Review of an antibody Fv designed against holo-[acyl-carrier-protein] synthase

A phenylalanine set among helical arginines marked this site on holo-[acyl-carrier-protein] synthase from Gammaproteobacteria.

Target sequence: MIYGTGVDLTTISRIRRAHERFGERFARRFLHAEEWLQYTRHNRPERFLAKRFAVKEAAVKALGTGERQGVLLSDFYVIHDALGRPELHADGEAACLCRRHGIDALHVSLSDEGDTVAAFVILECR

Starting Fv: VH: QVQLQESGPGLVKPSETLSLTCTVSGFSIGADFLHWVRQAPGKGLEWLGVIFSKVFQEYNTPFTSRLTISVDTSKNQFSLKLSSVTAADTAVYYCARFDDEYIDHWGQGTLVTVSS VL: EIVLTQSPDFQSVTPKEKVTITCRASQSVDKKLHWYQQKPDQSPKLLIKHASTLESGIPSRFSGSGSGTDFTLTINSLEAEDAATYYCQQSEGATTTFGQGTKLEIK

Co-folded model of the target and the binder:
Amino acid sequence: MIYGTGVDLTTISRIRRAHERFGERFARRFLHAEEWLQYTRHNRPERFLAKRFAVKEAAVKALGTGERQGVLLSDFYVIHDALGRPELHADGEAACLCRRHGIDALHVSLSDEGDTVAAFVILECR
Amino acid sequence: QVQLQESGPGLVKPSETLSLTCTVSGFSIGADFLHWVRQAPGKGLEWLGVIFSKVFQEYNTPFTSRLTISVDTSKNQFSLKLSSVTAADTAVYYCARFDDEYIDHWGQGTLVTVSS
Amino acid sequence: EIVLTQSPDFQSVTPKEKVTITCRASQSVDKKLHWYQQKPDQSPKLLIKHASTLESGIPSRFSGSGSGTDFTLTINSLEAEDAATYYCQQSEGATTTFGQGTKLEIK
């Protein structure tokens, strides 16, 4: 059963300007520790950050809690499987809410075109 | 069409907390940098701080200990709280949006007077 | 902190004259310098962005120039409606700052 869905559109150039102006302090506010090494190695950090921001915003929208309940964007992270497909994970308060609501699968899809990143998240429960 | 509108009490007592809300329409708060700027009577513009989504805030140095900017995305609003106010905090307060590196949209402004 | 100093603080001007307002930055802001007009009891309005780019809907009598530390706003043929206070703003630093303002009044 679908618990919720979320979509987010993020502008890469806006993320680039934020990163240029505020540096790594900006990235640390929403990246999870599991994502930090990949961020520091990335050739196009603005595109990396935009994709992560879009996924995390979409994930929060799919939970339906907004800023309430202590959920942070940094509670979510993306890793890639052996085929390079993105996998969405949660810990911290986001993971607590997933367990509370019986959410047992998190699905993510990403696409980018020009200056725009789109992210879709589907949360499933039994 | 982008619109920003400030609301809140026009009078605040010294040592109390000044609290204002900006209601936003025509865009989603999660996508833009949102600012507070103030102007004391007969004086120039003073930048207070910025919020990007609910994840990043930056404040002008004199205000770092007293100022909090927050967002409520469910109401499409962002807010300012300034603690321990004095008469020096009497000003017109503007909420504003940057489209790029400049302010492309300003609220109407709201006068807040700090007086006993 | 990047300090912006405008000159003059005040100028009494005659319609149809050319008016020049300057903004000097304490350190280079490249072209990240923007100009605003504020009429009495109104919110500021963007005139010029990135030193020289005219905002949509702003009359062509307004122009901007400069780079680095020295910037100029020019009104080529002043109209009575241009009586206002003008502010420069920089976006190079982590914090945004404004100039102290230049007030233009009609003689």
């Amino acid at each position: 059963m679908i618990y919720g869905t979320g979509v987010d559109l993020t502008t890469i150039s806006r993320i680039r300007r934020a990163h240029e102006r505020f540096g790594e302090r900006f990235a640390r506010r929403f990246l999870h520790a599991e994502e930090w090494l990949q961020y520091t190695r990335h050739n196009r950090p603005e595109r990396f950050l935009a994709k992560r921001f879009a996924v995390k915003e979409a994930a929060v929208k799919a939970l339906g809690t907004g800023e309430r309940q202590g959920v942070l964007l940094s509670d979510f992270y993306v890793i890639h499987d052996a085929l390079g497909r993105p996998e969405l994970h949660a810990d911290g308060e986001a993971a607590c809410l997933c367990r509370r609501h019986g959410i047992d699968a998190l699905h993510v899809s990403l696409s980018d075109e020009g200056d725009t990143v789109a992210a879709f998240v589907i949360l499933e429960c039994r | 069409q982008v619109q920003l509108q400030e609301s809140g009490p026009g009078l605040v007592k010294p040592s109390e907390t000044l609290s204002l809300t900006c209601t936003v329409s025509g865009f989603s708060i999660g996508a833009d940098f949102l600012h507070w700027v103030r102007q004391a009577p007969g004086k120039g513009l003073e930048w207070l701080g910025v919020i990007f989504s609910k994840v990043f805030q930056e404040y002008n140095t004199p205000f770092t200990s007293r100022l909090t900017i927050s967002v409520d995305t469910s109401k499409n609003q962002f807010s300012l709280k300034l603690s321990s106010v004095t008469a020096a905090d009497t000003a017109v307060y503007y909420c504003a949006r940057f489209d790029d590196e400049y302010i492309d949209h300003w609220g109407q402004g709201t006068l807040v007077t700090v007086s006993s | 902190e990047i300090v912006l100093t405008q000159s003059p603080d005040f100028q009494s001007v005659t319609p149809k004259e050319k008016v020049t307002i300057t903004c000097r930055a304490s350190q280079s802001v490249d072209k990240k310098l923007h100009w605003y007009q504020q009429k009495p009891d109104q919110s500021p309005k963007l005139l010029i962005k990135h030193a020289s780019t005219l905002e949509s809907g702003i009359p062509s009598r307004f122009s901007g120039s400069g780079s680095g530390t020295d910037f100029t706003l020019t009104i080529n043929s002043l109209e009575a409606e241009d009586a206002a206070t003008y502010y420069c703003q920089q976006s190079e630093g982590a914090t945004t700052t404004f100039g102290q303002g230049t007030k233009l009044e009609i003689k």

That phenylalanine was F22. Target residues carry no prefix here, H: and L: mark the binder's heavy and light chains, and numbering is sequential along each chain. All structures and binding changes came from a computational model, and none was measured.

At the start, CDR-H2 laid H:F52 against R14, I15, F26 and F53, and H:F56 against F22, R25, F26 and R29. Around them, acidic binder residues paired with R14, R17 and R25. Each mutant was built on the best design so far, called the template, and compared with it.

Carrying H:F33L in CDR-H1, the binder was predicted to bind better than the starting design. The phenylalanine had rested on A18, whereas leucine only grazed F22. Nearby, H:V50 gained packing on F22 and H:F52 on A18, although hydrogen bonds from H:A31 to R14 and H:T73 to E67 were lost. The smaller side chain may have let CDR-H2 settle more closely. This mutant became the template.

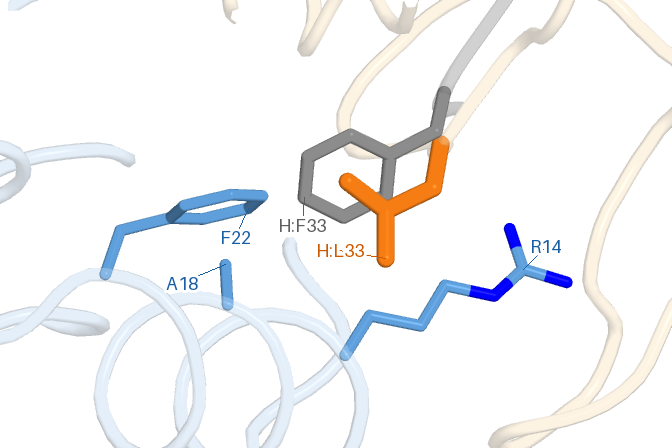
H:F33L beside R14, A18 and F22, with the old side chain gray, the new one orange and target residues blue. These views use one predicted model apiece and draw its polar contacts as dashes; the description keeps to bonds found in a majority of the models.

Predicted binding with H:L33V worsened sharply. Leucine had just reached F22, and with valine the binder could not be placed reliably on the target. A short, beta-branched side chain probably filled this space less well than either leucine or phenylalanine.

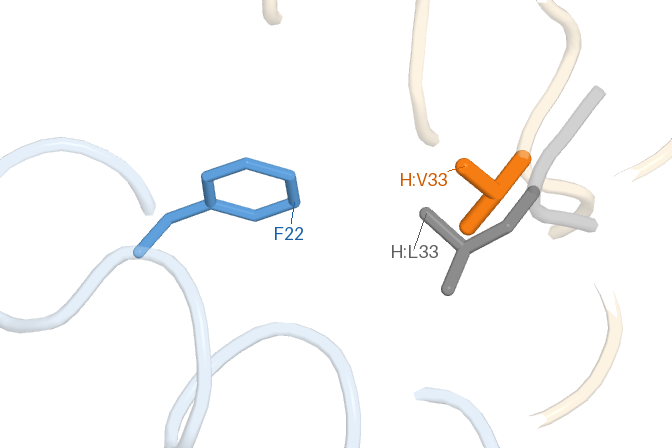
H:L33V shown with F22.

Computed affinity following H:G30R was about level with the template's. Glycine had made no lasting contact, while arginine formed a salt bridge with D8 and a hydrogen bond to the L9 backbone. It also came close to K61, whose like charge may have offset those gains. The template kept its glycine.

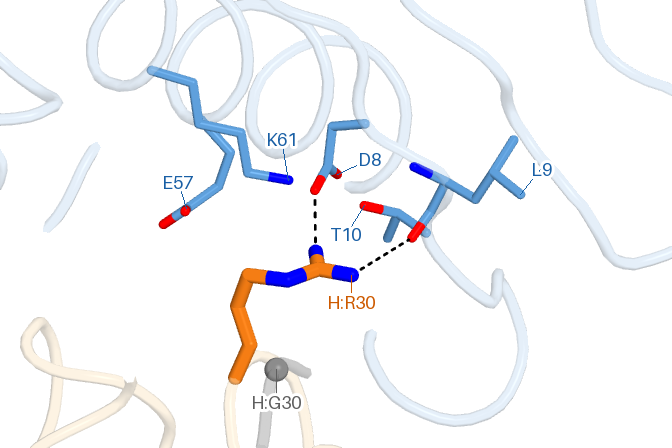
H:G30R among D8, L9, T10, E57 and K61.

The binder with H:E58R was a far weaker predicted hit than the template. This CDR-H2 glutamate had lain against F22 and paired with R25, and the mutant gave no dependable bound structure. Reversing the charge presumably turned attraction to R25 into repulsion.

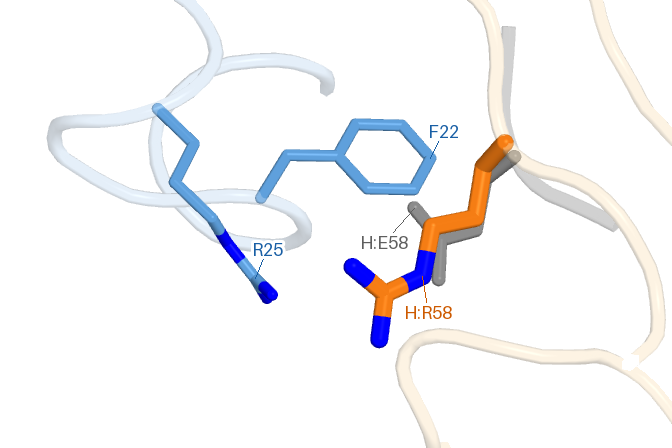
H:E58R next to F22 and R25.

H:F56V against the template ended in a modelled binding advantage for the template. The ring had spanned F22, R25, F26 and R29, and with valine the binder's position became uncertain. Valine was probably too short to cover this patch of aromatic rings and arginine stems.

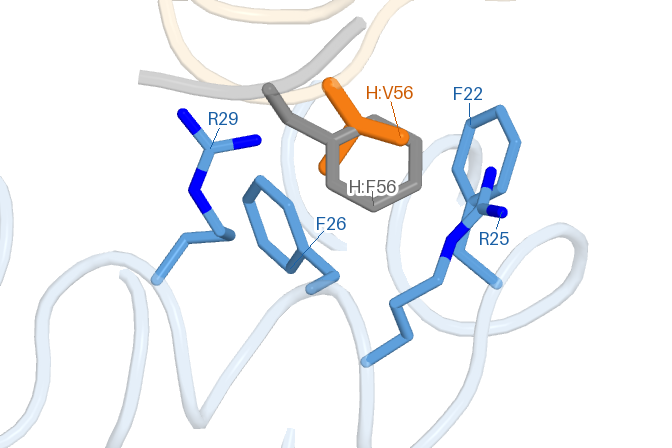
H:F56V with F22, R25, F26 and R29.

H:G30R, H:D32E, H:F56I and H:F98D, when placed together in the template, shifted predicted binding favorably. H:R30 again engaged D8 and the L9 backbone near K61, and now also leaned on E57. H:E32 kept the salt bridge to R14 and added packing with its longer chain, while H:I56 touched the same residues as the phenylalanine had. In CDR-H3, H:D98 exchanged a glancing contact with R21 for a backbone hydrogen bond to R14.

Elsewhere, H:L33 settled onto R17 and F22, and H:V55 traded L73 for F26. H:S53 lost its packing on F53, and L:G93 its hydrogen bond to R21. No single replacement could be credited, and H:G30R alone had been neutral. All four were carried forward as the new template.

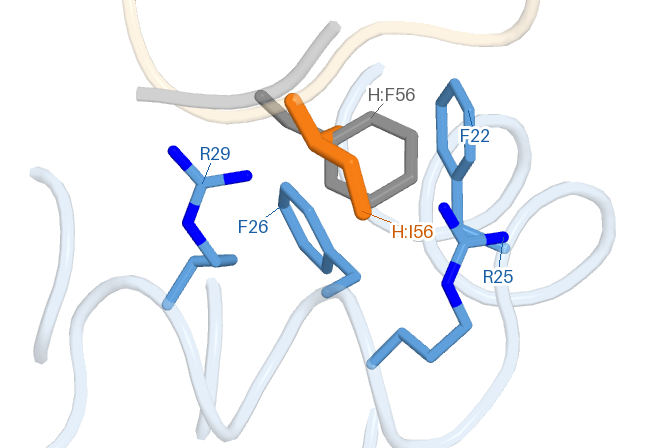
H:F56I against F22, R25, F26 and R29.

Carrying H:F52D, the binder was expected to bind far worse than the template. The phenylalanine had nestled among I15, A18, F26 and F53, and no convincing complex emerged with aspartate. The likely cost was both lost packing and a charge pushed against a nonpolar surface.

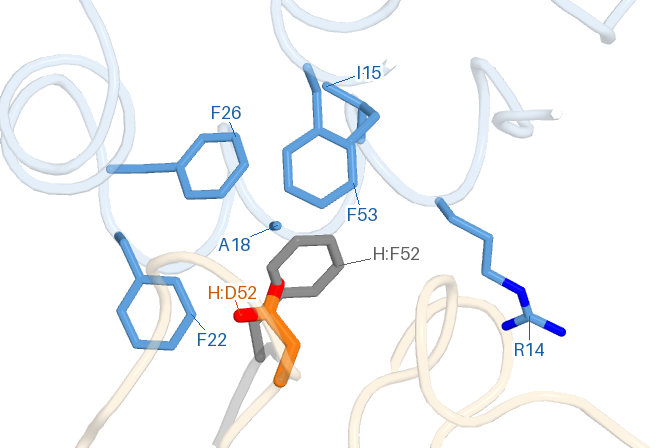
H:F52D laid onto the earlier design's pose, with R14, I15, A18, F22, F26 and F53.

Modelled binding with H:A31N held steady. Alanine had brushed R14 and F53, and asparagine packed against R14. That arginine was already engaged by H:E32, so the extra contact perhaps added little. The replacement was not kept.

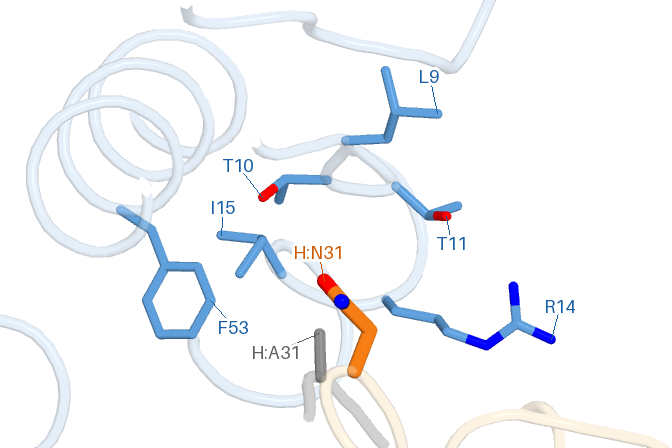
H:A31N near L9, T10, T11, R14, I15 and F53.

Following H:L33I, H:V50W, H:D98M and L:T96M, predicted affinity fell far below the template's. Isoleucine kept leucine's contact with R17 but lost F22, and tryptophan lay against R21 and F22 as valine had. H:M98 retained the backbone hydrogen bond to R14, and L:M96 stayed at the fringe of R21.

Some contacts were even gained, including a salt bridge from H:K54 to E67, so the contacts did not explain the size of the drop. Beta-branching at H:33, crowding at H:50 and loss of an acid near the arginines were all plausible causes, but none was isolated.

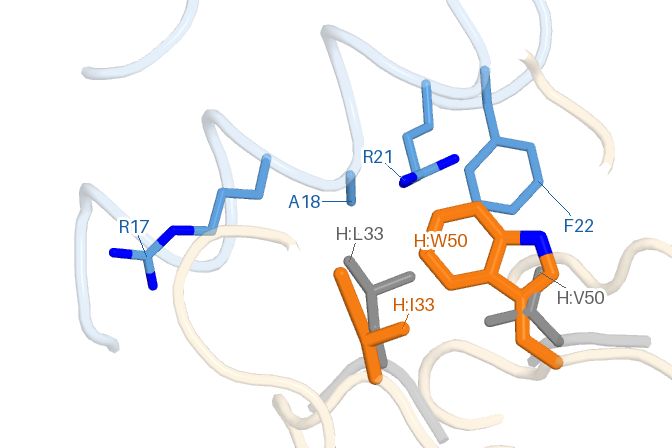
H:L33I and H:V50W beside R17, A18, R21 and F22.

The binder with H:E101G came out as a stronger predicted hit than the template. This CDR-H3 glutamate had sat near the like charge of E20, whereas glycine merely skimmed R21. In CDR-L3, L:G93 and L:A94 gained backbone hydrogen bonds to R21. Relief of repulsion or a more pliable loop may have helped, although H:D100 now approached E20. The mutant took over as the template.

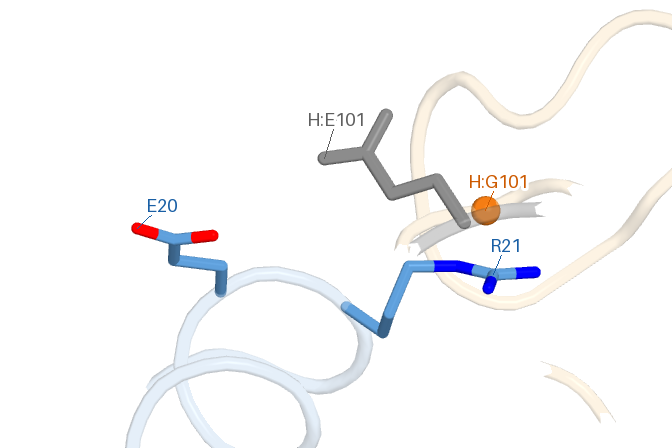
H:E101G with E20 and R21.

H:S53M against the template left a large computed binding advantage with the template. Serine had made only light contact with F53 and E57. Methionine reached onto I15 and F53, and the neighboring H:F52 lost its packing on those very residues. The longer side chain appeared to compete with the ring for the same surface.

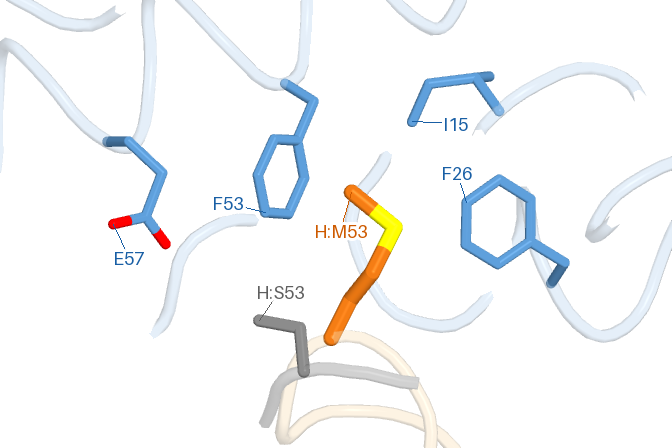
H:S53M among I15, F26, F53 and E57.

H:K54H, when placed in the template, left predicted binding about where it was. Lysine had packed against E67 and formed a salt bridge with it, while histidine only brushed E57, R68 and L73. The ion pair evidently contributed little net benefit, as is common where water competes for the charges. Lysine stayed.

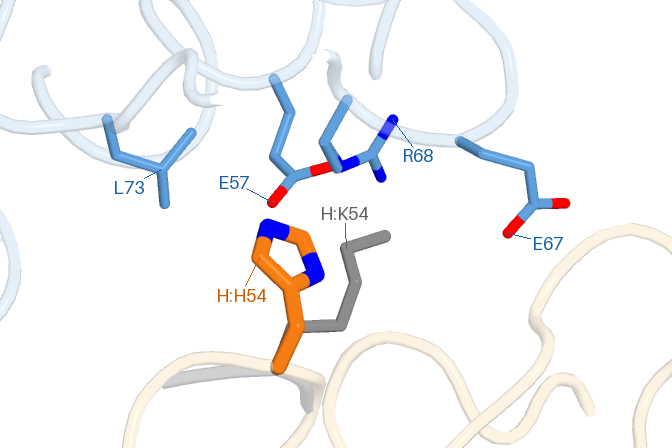
H:K54H near E57, E67, R68 and L73.

Carrying H:I56W, the binder bound worse than the template in the model. Tryptophan covered F22, R25, F26 and R29 just as isoleucine had, but the surrounding contacts changed. H:V50 came off F22 and H:V55 swapped packing on R29 for F30, while H:S53 gained F53 and H:E58 gained F22. The indole may have been too large to fit without disturbing its neighbors.

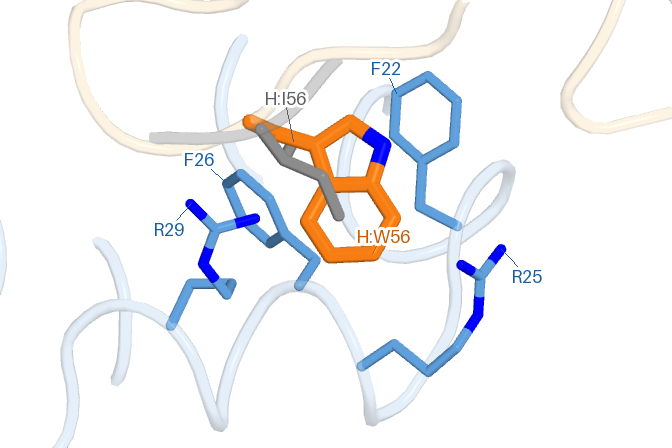
H:I56W beside F22, R25, F26 and R29.

Predicted binding with H:F52L, H:K54S, H:D98F and L:G93E worsened greatly. In the template, these positions had supplied the ring against I15, A18, F26 and F53, salt bridges to E67 and R21, and a backbone hydrogen bond to R21. The mutant had no trustworthy binding geometry. Loss of the H:52 ring was a reasonable suspect given H:F52D, but the four effects could not be separated.

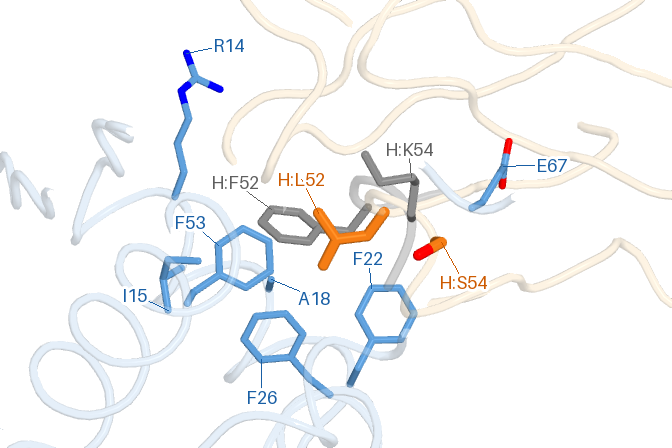
H:F52L and H:K54S with R14, I15, A18, F22, F26, F53 and E67.

Following H:R30K, H:E32T, H:K54Y and L:K31S, computed affinity stayed near the template's. H:K30 kept the D8 salt bridge and packed on F53 and E57, shedding both the L9 hydrogen bond and the closeness to K61. H:T32 held R14 by a hydrogen bond instead of a salt bridge, and H:D99 also lost its pairing with R14. H:Y54 gave up the ion pair with E67 but lay against E67 and L73 and hydrogen-bonded to E57. L:31 made no steady contact in either form. Gains and losses may have cancelled, and the template was unchanged.

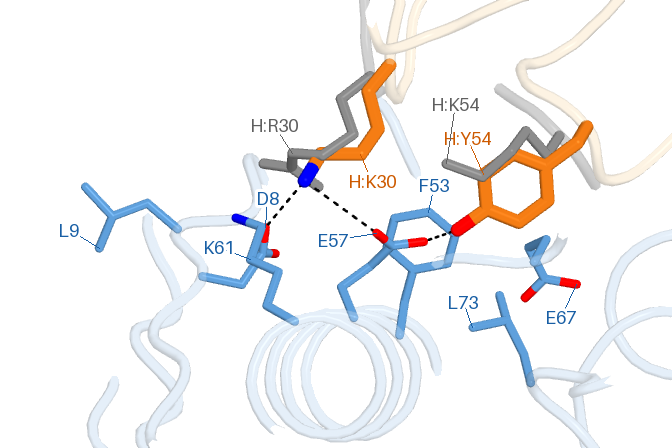
H:R30K and H:K54Y among D8, L9, F53, E57, K61, E67 and L73.

The binder with H:R30W was a weaker predicted hit than the template. Tryptophan rested on F53 and E57 but gave up arginine's bonds to D8 and the L9 backbone. Since glycine had matched arginine in an earlier template, those lost bonds were probably not the whole reason, and a bulky ring may have been poorly suited to such charged surroundings.

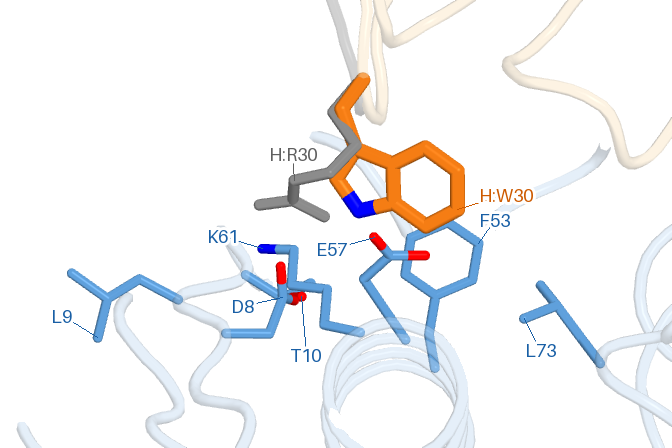
H:R30W with D8, L9, T10, F53, E57, K61 and L73.

The best design overall was the template established by H:E101G, which was predicted to bind far better than the start and had a confidently modelled interface. It carried H:G30R, H:D32E, H:F33L, H:F56I, H:F98D and H:E101G, with the light chain unchanged.

Final Fv: VH: QVQLQESGPGLVKPSETLSLTCTVSGFSIRAELLHWVRQAPGKGLEWLGVIFSKVIQEYNTPFTSRLTISVDTSKNQFSLKLSSVTAADTAVYYCARDDDGYIDHWGQGTLVTVSS VL: EIVLTQSPDFQSVTPKEKVTITCRASQSVDKKLHWYQQKPDQSPKLLIKHASTLESGIPSRFSGSGSGTDFTLTINSLEAEDAATYYCQQSEGATTTFGQGTKLEIK

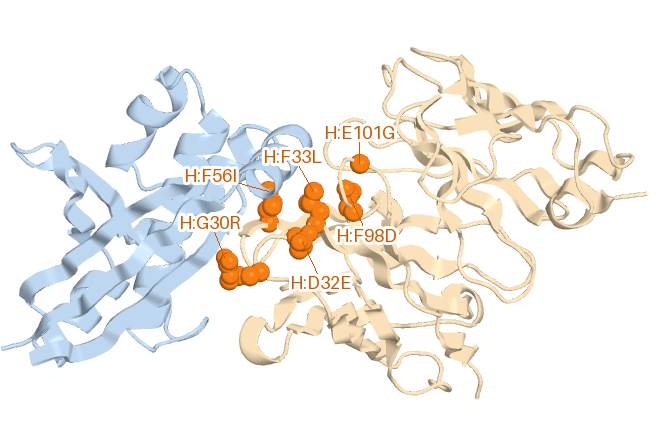
The whole final complex, with the target pale blue, the binder pale orange and side chains that differ from the start as orange spheres.

The predictions favored a closely fitted hydrophobic center. That meant phenylalanine at H:52 against I15, A18, F26 and F53, with a small neighbor at H:53 to leave it room. H:56 suited isoleucine or phenylalanine across F22, R25, F26 and R29, with valine apparently too small and tryptophan too large. Leucine was preferred at H:33, sharing F22 with H:V50.

Around that center, they favored acids facing the arginines: H:E58 at R25, and H:E32, H:D98, H:D99 and H:D100 along R14, R17 and R21, though only H:E58 was tested alone. Near E20, glycine did better than glutamate at H:101. H:31 and H:54 tolerated change, and H:30 accommodated arginine or lysine toward D8. The changes to avoid were an acid at H:52, a positive charge at H:58, valine at H:33, a long side chain at H:53 and tryptophan at H:30.